# Mutating a minibinder against a glyoxalase-like protein

The target is a glyoxalase-like domain-containing protein from Actinomycetes.

Target sequence: MGLRVDLTFDCVDAVSLAEFWKSALGYVDEPPPAPFATREEWVASFGEEEGEGGAAWLEDPAGVGPRLSLLDVPEPKVAKNRLHIDIRVGRSDDQWERVVAKSGELVAAGGSVLTVVDGHHIVMADPEGNEFCVAP

Starting binder sequence: GLFVALEIFKFAKKILRDAVKYNWRPSEVRWIFLRYLRKMRKKYGFSLEILLQLEEALMYYAGLYQAAKTEEAREKVVEEAKKKIIEIMSQ

In silico complex, binder last:
Amino acid sequence: MGLRVDLTFDCVDAVSLAEFWKSALGYVDEPPPAPFATREEWVASFGEEEGEGGAAWLEDPAGVGPRLSLLDVPEPKVAKNRLHIDIRVGRSDDQWERVVAKSGELVAAGGSVLTVVDGHHIVMADPEGNEFCVAP
Amino acid sequence: GLFVALEIFKFAKKILRDAVKYNWRPSEVRWIFLRYLRKMRKKYGFSLEILLQLEEALMYYAGLYQAAKTEEAREKVVEEAKKKIIEIMSQ
Repeated sequence: MGLRVDLTFDCVDAVSLAEFWKSALGYVDEPPPAPFATREEWVASFGEEEGEGGAAWLEDPAGVGPRLSLLDVPEPKVAKNRLHIDIRVGRSDDQWERVVAKSGELVAAGGSVLTVVDGHHIVMADPEGNEFCVAP
Repeated sequence: GLFVALEIFKFAKKILRDAVKYNWRPSEVRWIFLRYLRKMRKKYGFSLEILLQLEEALMYYAGLYQAAKTEEAREKVVEEAKKKIIEIMSQ
């Protein structure tokens, strides 16, 4: 029996950051926990109308990648990430062209380029400065 | 103070029970506590350090509550959570 892995991002603005990662990974919003039909119904169940901070829960519609939770937290990021996601475009004769194209899409979605390893991969940051790569 | 600690404890007790009832996963429970504690910090003015200590403690007791196999064990977890909240808020 293999283990299941989920990942959590601590965020300044989880709702906004989730839109970036949906675009980056092709992920979708995870439904709320049963038996609630909406996230609003879920929030109402614990009686907290004036709580602060957003969140998002994302899943891979293909059922392959880890689920992502993105949560607003009060403490700021103070150092680079010690965990690093690699977005793999697949190995092929045109893999560098695919890396460049994916990186361009992510810049348009709000990411930034940190390092270009010409011909191979691109190191990037998401809108909150979390480092990741686009690679073959 | 004691009044604030008891207010936080009443909410925490509800969440410990609901997390078992609805089988909430750790990130969901953590968000519920963070959302609540941010509101309480704004309302009562306690430090970020206190907020983070409360979050850590509440997640710990939520885990113990979920692991408890008898009502007696769950009641013990709830009482220990109450004591810890009071301790943190007394700093």

All structures and outcomes described here are model predictions, not experimental results.

## Step 1: Ile15 to methionine, Arg38 to tryptophan

With methionine in place of Ile15 (helix 1) and tryptophan in place of Arg38 (helix 2), the binder's predicted hold is looser than the starting design's. Met15 still rests against target Phe46. Trp38 leaves target Glu52 for Gly53 and Asp72 through Pro74, while binder Arg35 also loses Glu52. The new packing may not repay those losses, though neither mutation is tested alone.

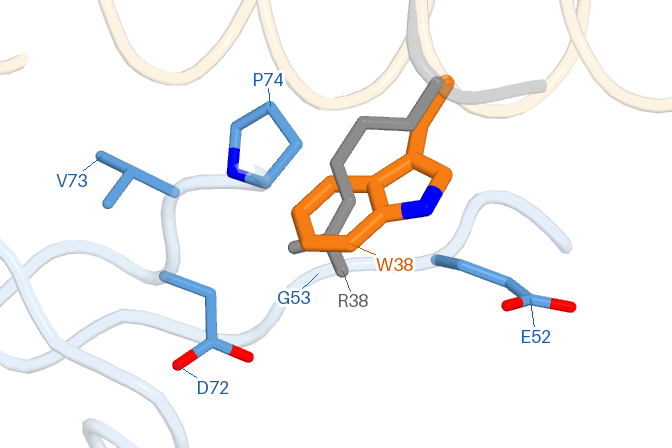
Tryptophan (orange) in place of Arg38 (gray), with target Glu52, Gly53 and Asp72 through Pro74 (blue). These views use one predicted model apiece and draw its polar contacts as dashes; only those that persist from model to model count as bonds in the text.

## Step 2: Arg30 to glycine, Arg38 to glutamine

Glycine in place of Arg30 and glutamine in place of Arg38, both in helix 2, are expected to cost affinity. Gly30 gives up a salt bridge to target Asp10 and packing against target Leu71; glycine also tends to destabilize helices. Gln38 hydrogen-bonds to the backbone of target Glu52.

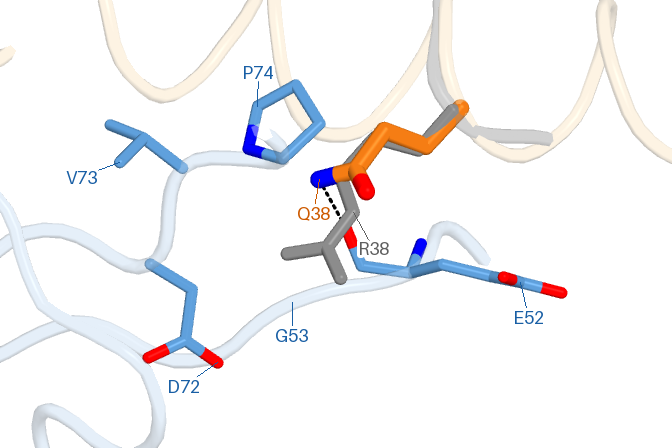
Glutamine in place of Arg38, with target Glu52 and Pro74.

## Step 3: Arg30 to isoleucine, Arg38 to histidine

Given isoleucine in place of Arg30 and histidine in place of Arg38, the design is predicted to bind far less readily. No reliable bound structure emerges. Isoleucine cannot form the salt bridge to target Asp10, which may contribute.

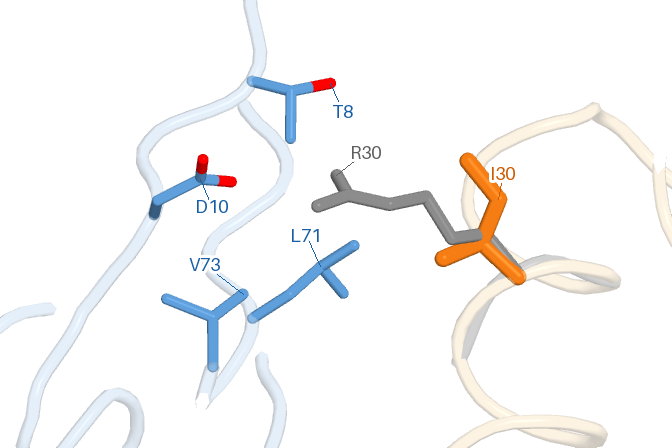
Isoleucine in place of Arg30, with target Thr8, Asp10, Leu71 and Val73.

## Step 4: Arg38 to glutamine

Checked computationally, glutamine in place of Arg38 alone looks like a wash. It exchanges packing against target Glu52 for a hydrogen bond to that residue's backbone, and touches target Pro74. This points to Gly30 as the liability in step 2. The starting design remains the current lead.

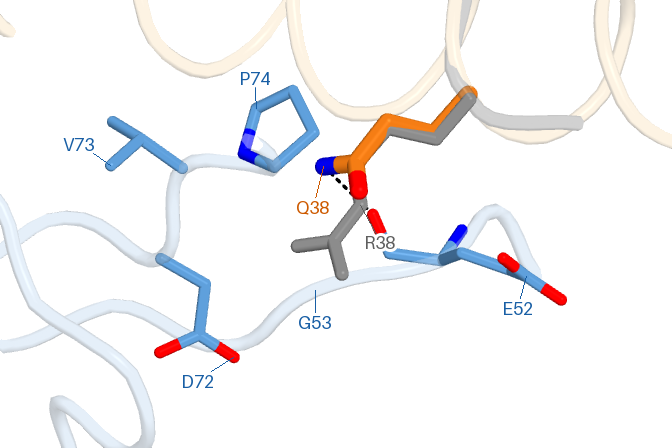
Glutamine in place of Arg38, with target Glu52, Gly53 and Pro74.

## Step 5: Arg38 to alanine

With alanine in place of Arg38, the modelled hold is looser than the current lead's. Ala38 loses target Glu52, and binder Arg35 loses its backbone-directed hydrogen bonds to target Glu48 and Glu52. Since glutamine is tolerated, a long polar side chain seems to matter more here than charge.

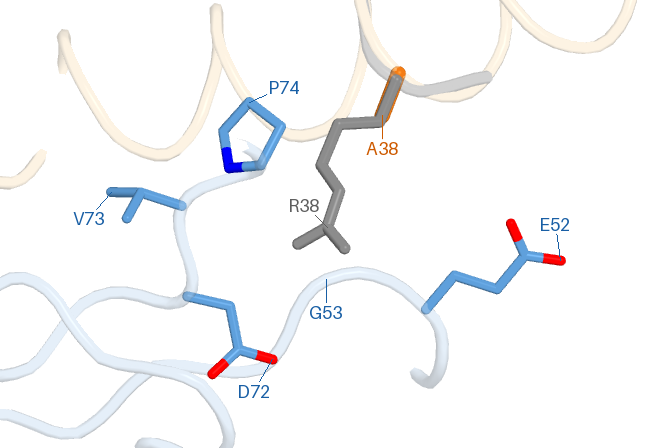
Alanine in place of Arg38, with target Glu52 and Pro74.

## Step 6: Leu34 and Arg35 to phenylalanine

Phenylalanine in place of both Leu34 and Arg35, in helix 2, is predicted to reduce affinity sharply. Leu34 only grazes the target, whereas Arg35 hydrogen-bonds to the target's backbone at Glu48 and Glu52. The variant cannot be placed with confidence, so crowding by the adjacent rings is only a guess.

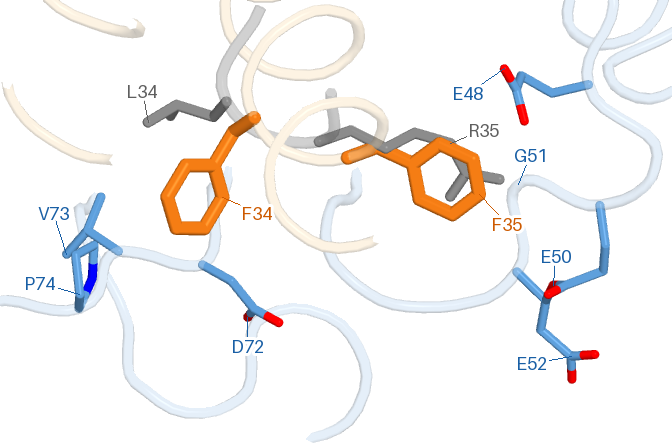
Phenylalanine in place of Leu34 and Arg35, with target Glu48, Gly51, Glu52 and Pro74.

## Step 7: Glu28 to isoleucine, Arg35 to glutamine

With isoleucine in place of Glu28 and glutamine in place of Arg35, both in helix 2, the design is computed to bind about as before. Ile28 keeps target Trp42 and Trp57 but loses Pro33. Gln35 hydrogen-bonds to the target's backbone at Gly51 instead of Glu48. These may be even trades, and neither mutation is kept.

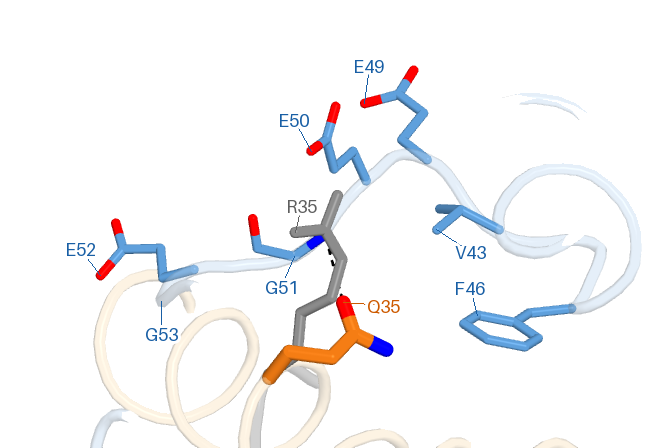
Glutamine in place of Arg35, with target Val43, Phe46, Gly51 and Glu52.

## Step 8: Trp24 to phenylalanine

Phenylalanine in place of Trp24, in the loop before helix 2, looks like an upgrade in the prediction. The smaller ring still lies against target Pro33 and Trp42. Binder Glu28 gains a salt bridge to target Arg39, while binder Arg35 and Lys39 release target Glu48. Perhaps the trimmer ring lets the binder settle more favorably. This variant becomes the current lead.

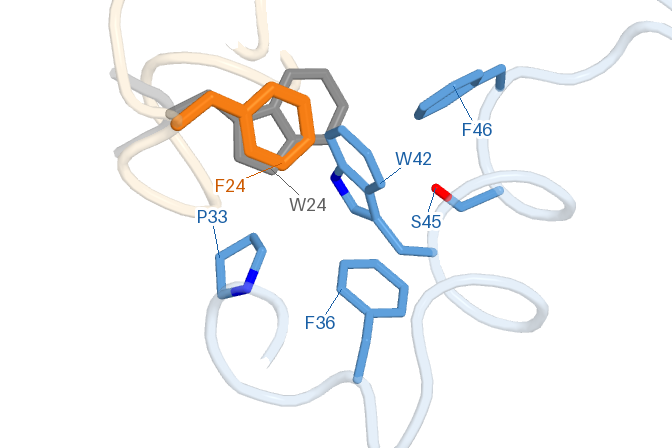
Phenylalanine in place of Trp24, with target Pro33, Phe36, Trp42 and Phe46.

## Step 9: Asp18 to arginine, Leu34 to asparagine

Arginine in place of Asp18 (helix 1) and asparagine in place of Leu34 loosen the predicted hold. Both original residues barely reach the target. Arg18 now hydrogen-bonds to the backbone of target Ser45, binder Lys14 shifts its bond from there to target Phe46, and binder Phe11 loses Phe46. Asn34 stays marginal. Disturbed helix 1 packing is one possible cause.

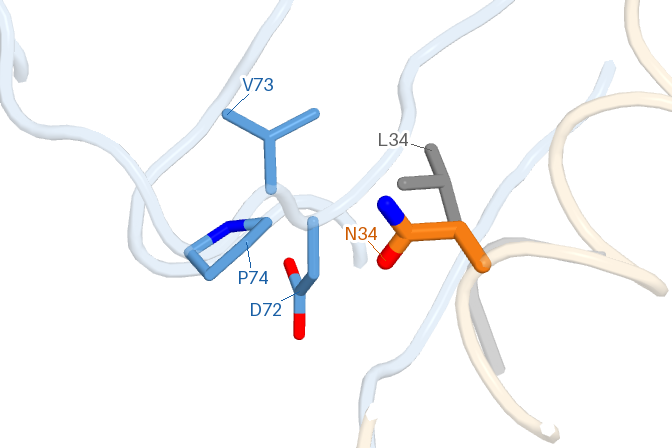
Asparagine in place of Leu34, with target Asp72, Val73 and Pro74.

## Step 10: Glu28 to leucine

Leucine in place of Glu28 is expected to cause a large loss of affinity. It retains target Trp42 and Trp57 but loses Pro33 and the salt bridge to target Arg39. Why was isoleucine tolerated in step 7? Possibly because the lead then had no such bridge to lose, although Gln35 complicates that comparison.

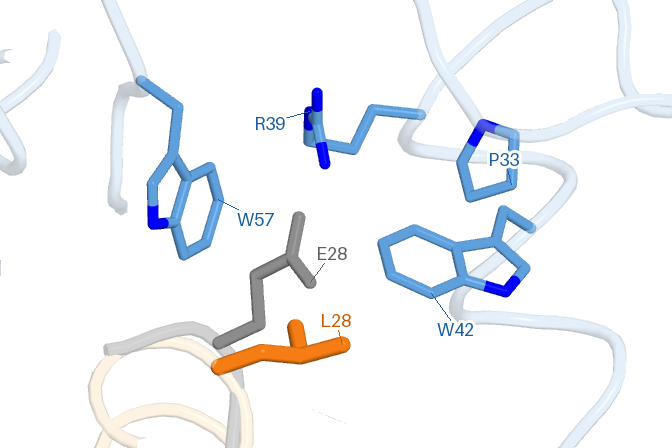
Leucine in place of Glu28, with target Pro33, Arg39, Trp42 and Trp57.

## Step 11: Gly1 to asparagine, Glu56 to lysine

With asparagine in place of Gly1 (the N-terminus) and lysine in place of Glu56 (helix 3), the design is predicted to bind more readily. Neither position steadily touches the target, before or after, and target Glu75 merely trades binder Leu48 for Leu52 as its packing partner. Contacts do not explain the gain, though added positive charge may suit this acidic target. Both mutations join the current lead.

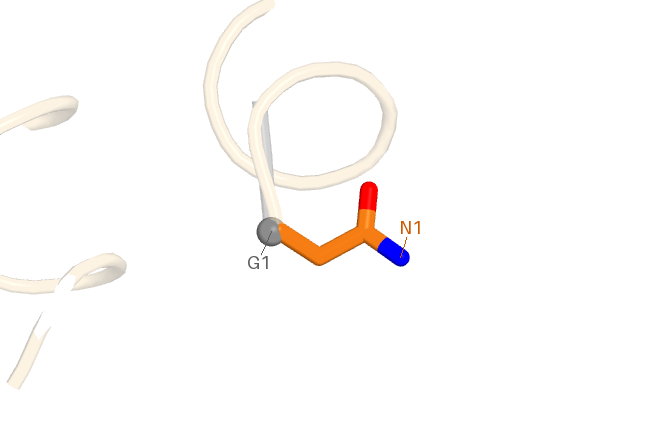
Asparagine in place of Gly1, with no target residue near enough to draw.

## Step 12: Phe11 to valine, Arg38 to glutamine

Valine in place of Phe11 (helix 1) with glutamine in place of Arg38 is a computed downgrade. The shorter Val11 loses target Phe46. Gln38 bonds to the backbone of target Glu52 but forfeits the salt bridge Arg38 now makes there. Step 4 casts suspicion on valine, but that test used an earlier lead.

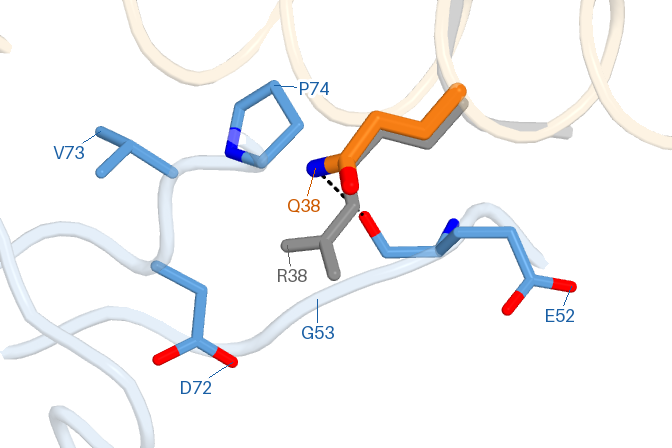
Glutamine in place of Arg38, with target Glu52, Asp72 and Pro74.

## Step 13: Arg35 to proline, Arg38 to tryptophan

Proline in place of Arg35 and tryptophan in place of Arg38 leave the predicted hold far looser. Both arginines engage target Glu52 in the current lead, but the variant yields no trustworthy arrangement. Proline lacks a backbone amide hydrogen and may distort helix 2.

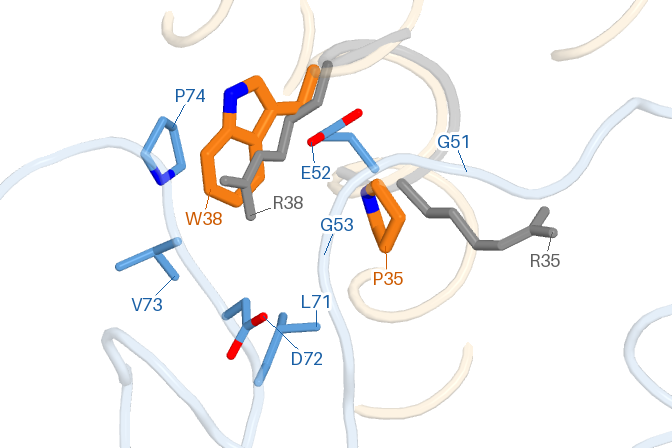
Proline in place of Arg35 and tryptophan in place of Arg38, with target Gly51, Glu52 and Pro74.

## Step 14: Met89 to leucine

Leucine in place of Met89, in helix 4, is expected to leave affinity about unchanged. Neither side chain makes lasting target contact, which fits a neutral hydrophobic swap. The mutation is not kept.

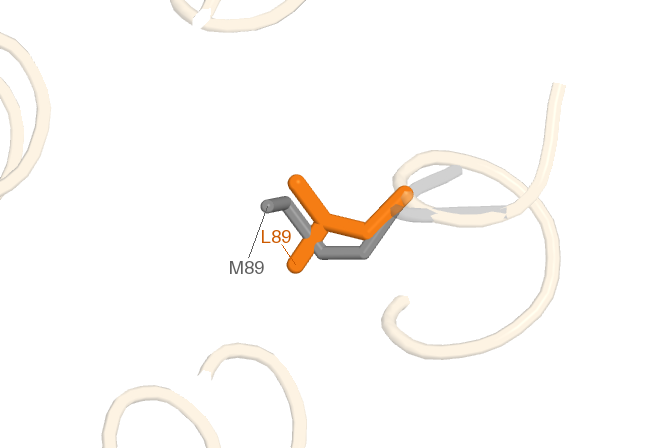
Leucine in place of Met89, with no target residue near enough to draw.

## Step 15: Tyr22 to phenylalanine

With phenylalanine in place of Tyr22, in helix 1, the modelled design binds much as before. Either ring sits against target Pro35 and Phe36, suggesting that the hydroxyl adds little. The current lead retains tyrosine.

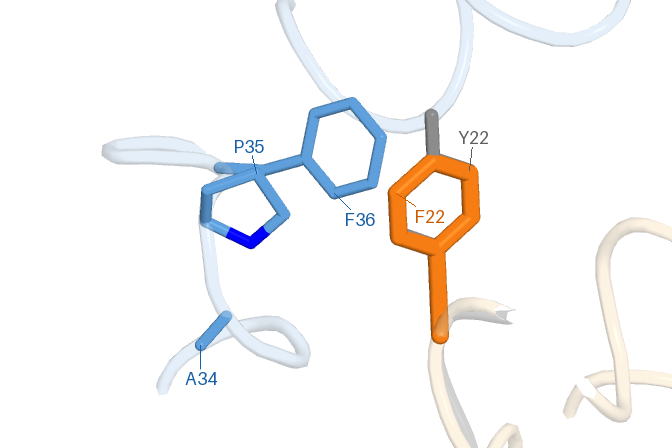
Phenylalanine in place of Tyr22, with target Ala34, Pro35 and Phe36.

## Step 16: Glu28 to isoleucine, Leu48 to phenylalanine

Isoleucine in place of Glu28 with phenylalanine in place of Leu48 (helix 3) looks like a major downgrade in silico. Phe48 keeps target Pro74 and adds Glu75, but Ile28 loses target Pro33 and Arg39. Binder Arg25 also loses its salt bridge to target Asp6. The echo of step 10 implicates position 28 without clearing Phe48.

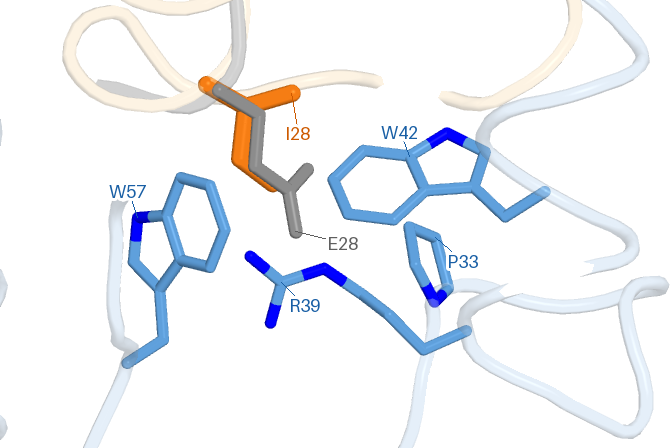
Isoleucine in place of Glu28, with target Pro33, Arg39, Trp42 and Trp57.

## Step 17: Pro26 to arginine, Arg35 to tyrosine

Arginine in place of Pro26 and tyrosine in place of Arg35, both in helix 2, make the predicted hold firmer. Tyr35 preserves contact with target Gly51 and Glu52, adds packing against target Val43, Phe46 and Glu50, and hydrogen-bonds to the Gly51 backbone. Binder Lys43 gains a salt bridge to target Glu49, while binder Arg38 loses its own to Glu52.

A ring with a polar tip plausibly suits this mix of hydrophobic side chains and exposed backbone. Phenylalanine fared badly here in step 6, but with a different partner mutation and lead. Position 26 makes no steady contact either way, yet could act through helix shape or charge, so the credit cannot be divided. Both mutations are kept.

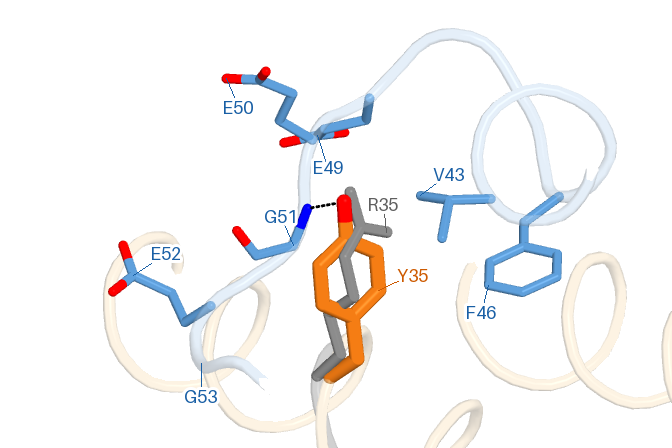
Tyrosine in place of Arg35, with target Val43, Phe46 and Glu49 through Gly53.

## The resulting design

The best design comes from step 17 and carries Asn1, Phe24, Arg26, Tyr35 and Lys56. It is predicted to bind far better than the starting design, with a confidently modelled interface.

Final binder sequence: NLFVALEIFKFAKKILRDAVKYNFRRSEVRWIFLYYLRKMRKKYGFSLEILLQLEKALMYYAGLYQAAKTEEAREKVVEEAKKKIIEIMSQ

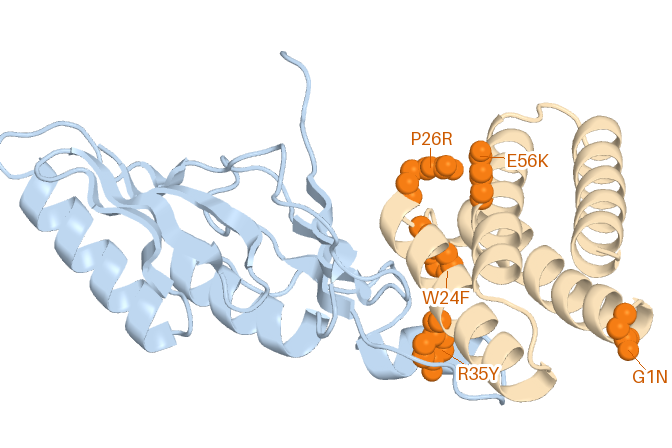
The final complex, with the target pale blue, the binder pale orange and the mutated side chains as orange spheres.

## What this target wants from a binder

The predictions favor hydrophobic, largely aromatic packing around target Trp42 and Phe46, supplied by binder Phe11, Phe24, Trp31, Ile32 and Tyr35. Phenylalanine is preferred to tryptophan at position 24, while position 22 accepts tyrosine or phenylalanine. Trp31 and Ile32 are never mutated, so their importance is inferred from contacts alone.

Around that patch, the predictions favor complementary charges: binder Glu28 facing target Arg39, and binder Arg30 facing target Asp10. Binder Arg25, Lys42 and Lys43 also pair with target acids, though they go untested. Position 38 does best with a long polar side chain, arginine or glutamine.

The predictions disfavor alanine at binder position 38, removing Arg30, and making Glu28 hydrophobic once its salt bridge forms. On weaker evidence from paired mutations, they also discourage shrinking Phe11, rings at position 38, proline at 35, and adjacent phenylalanines at 34 and 35.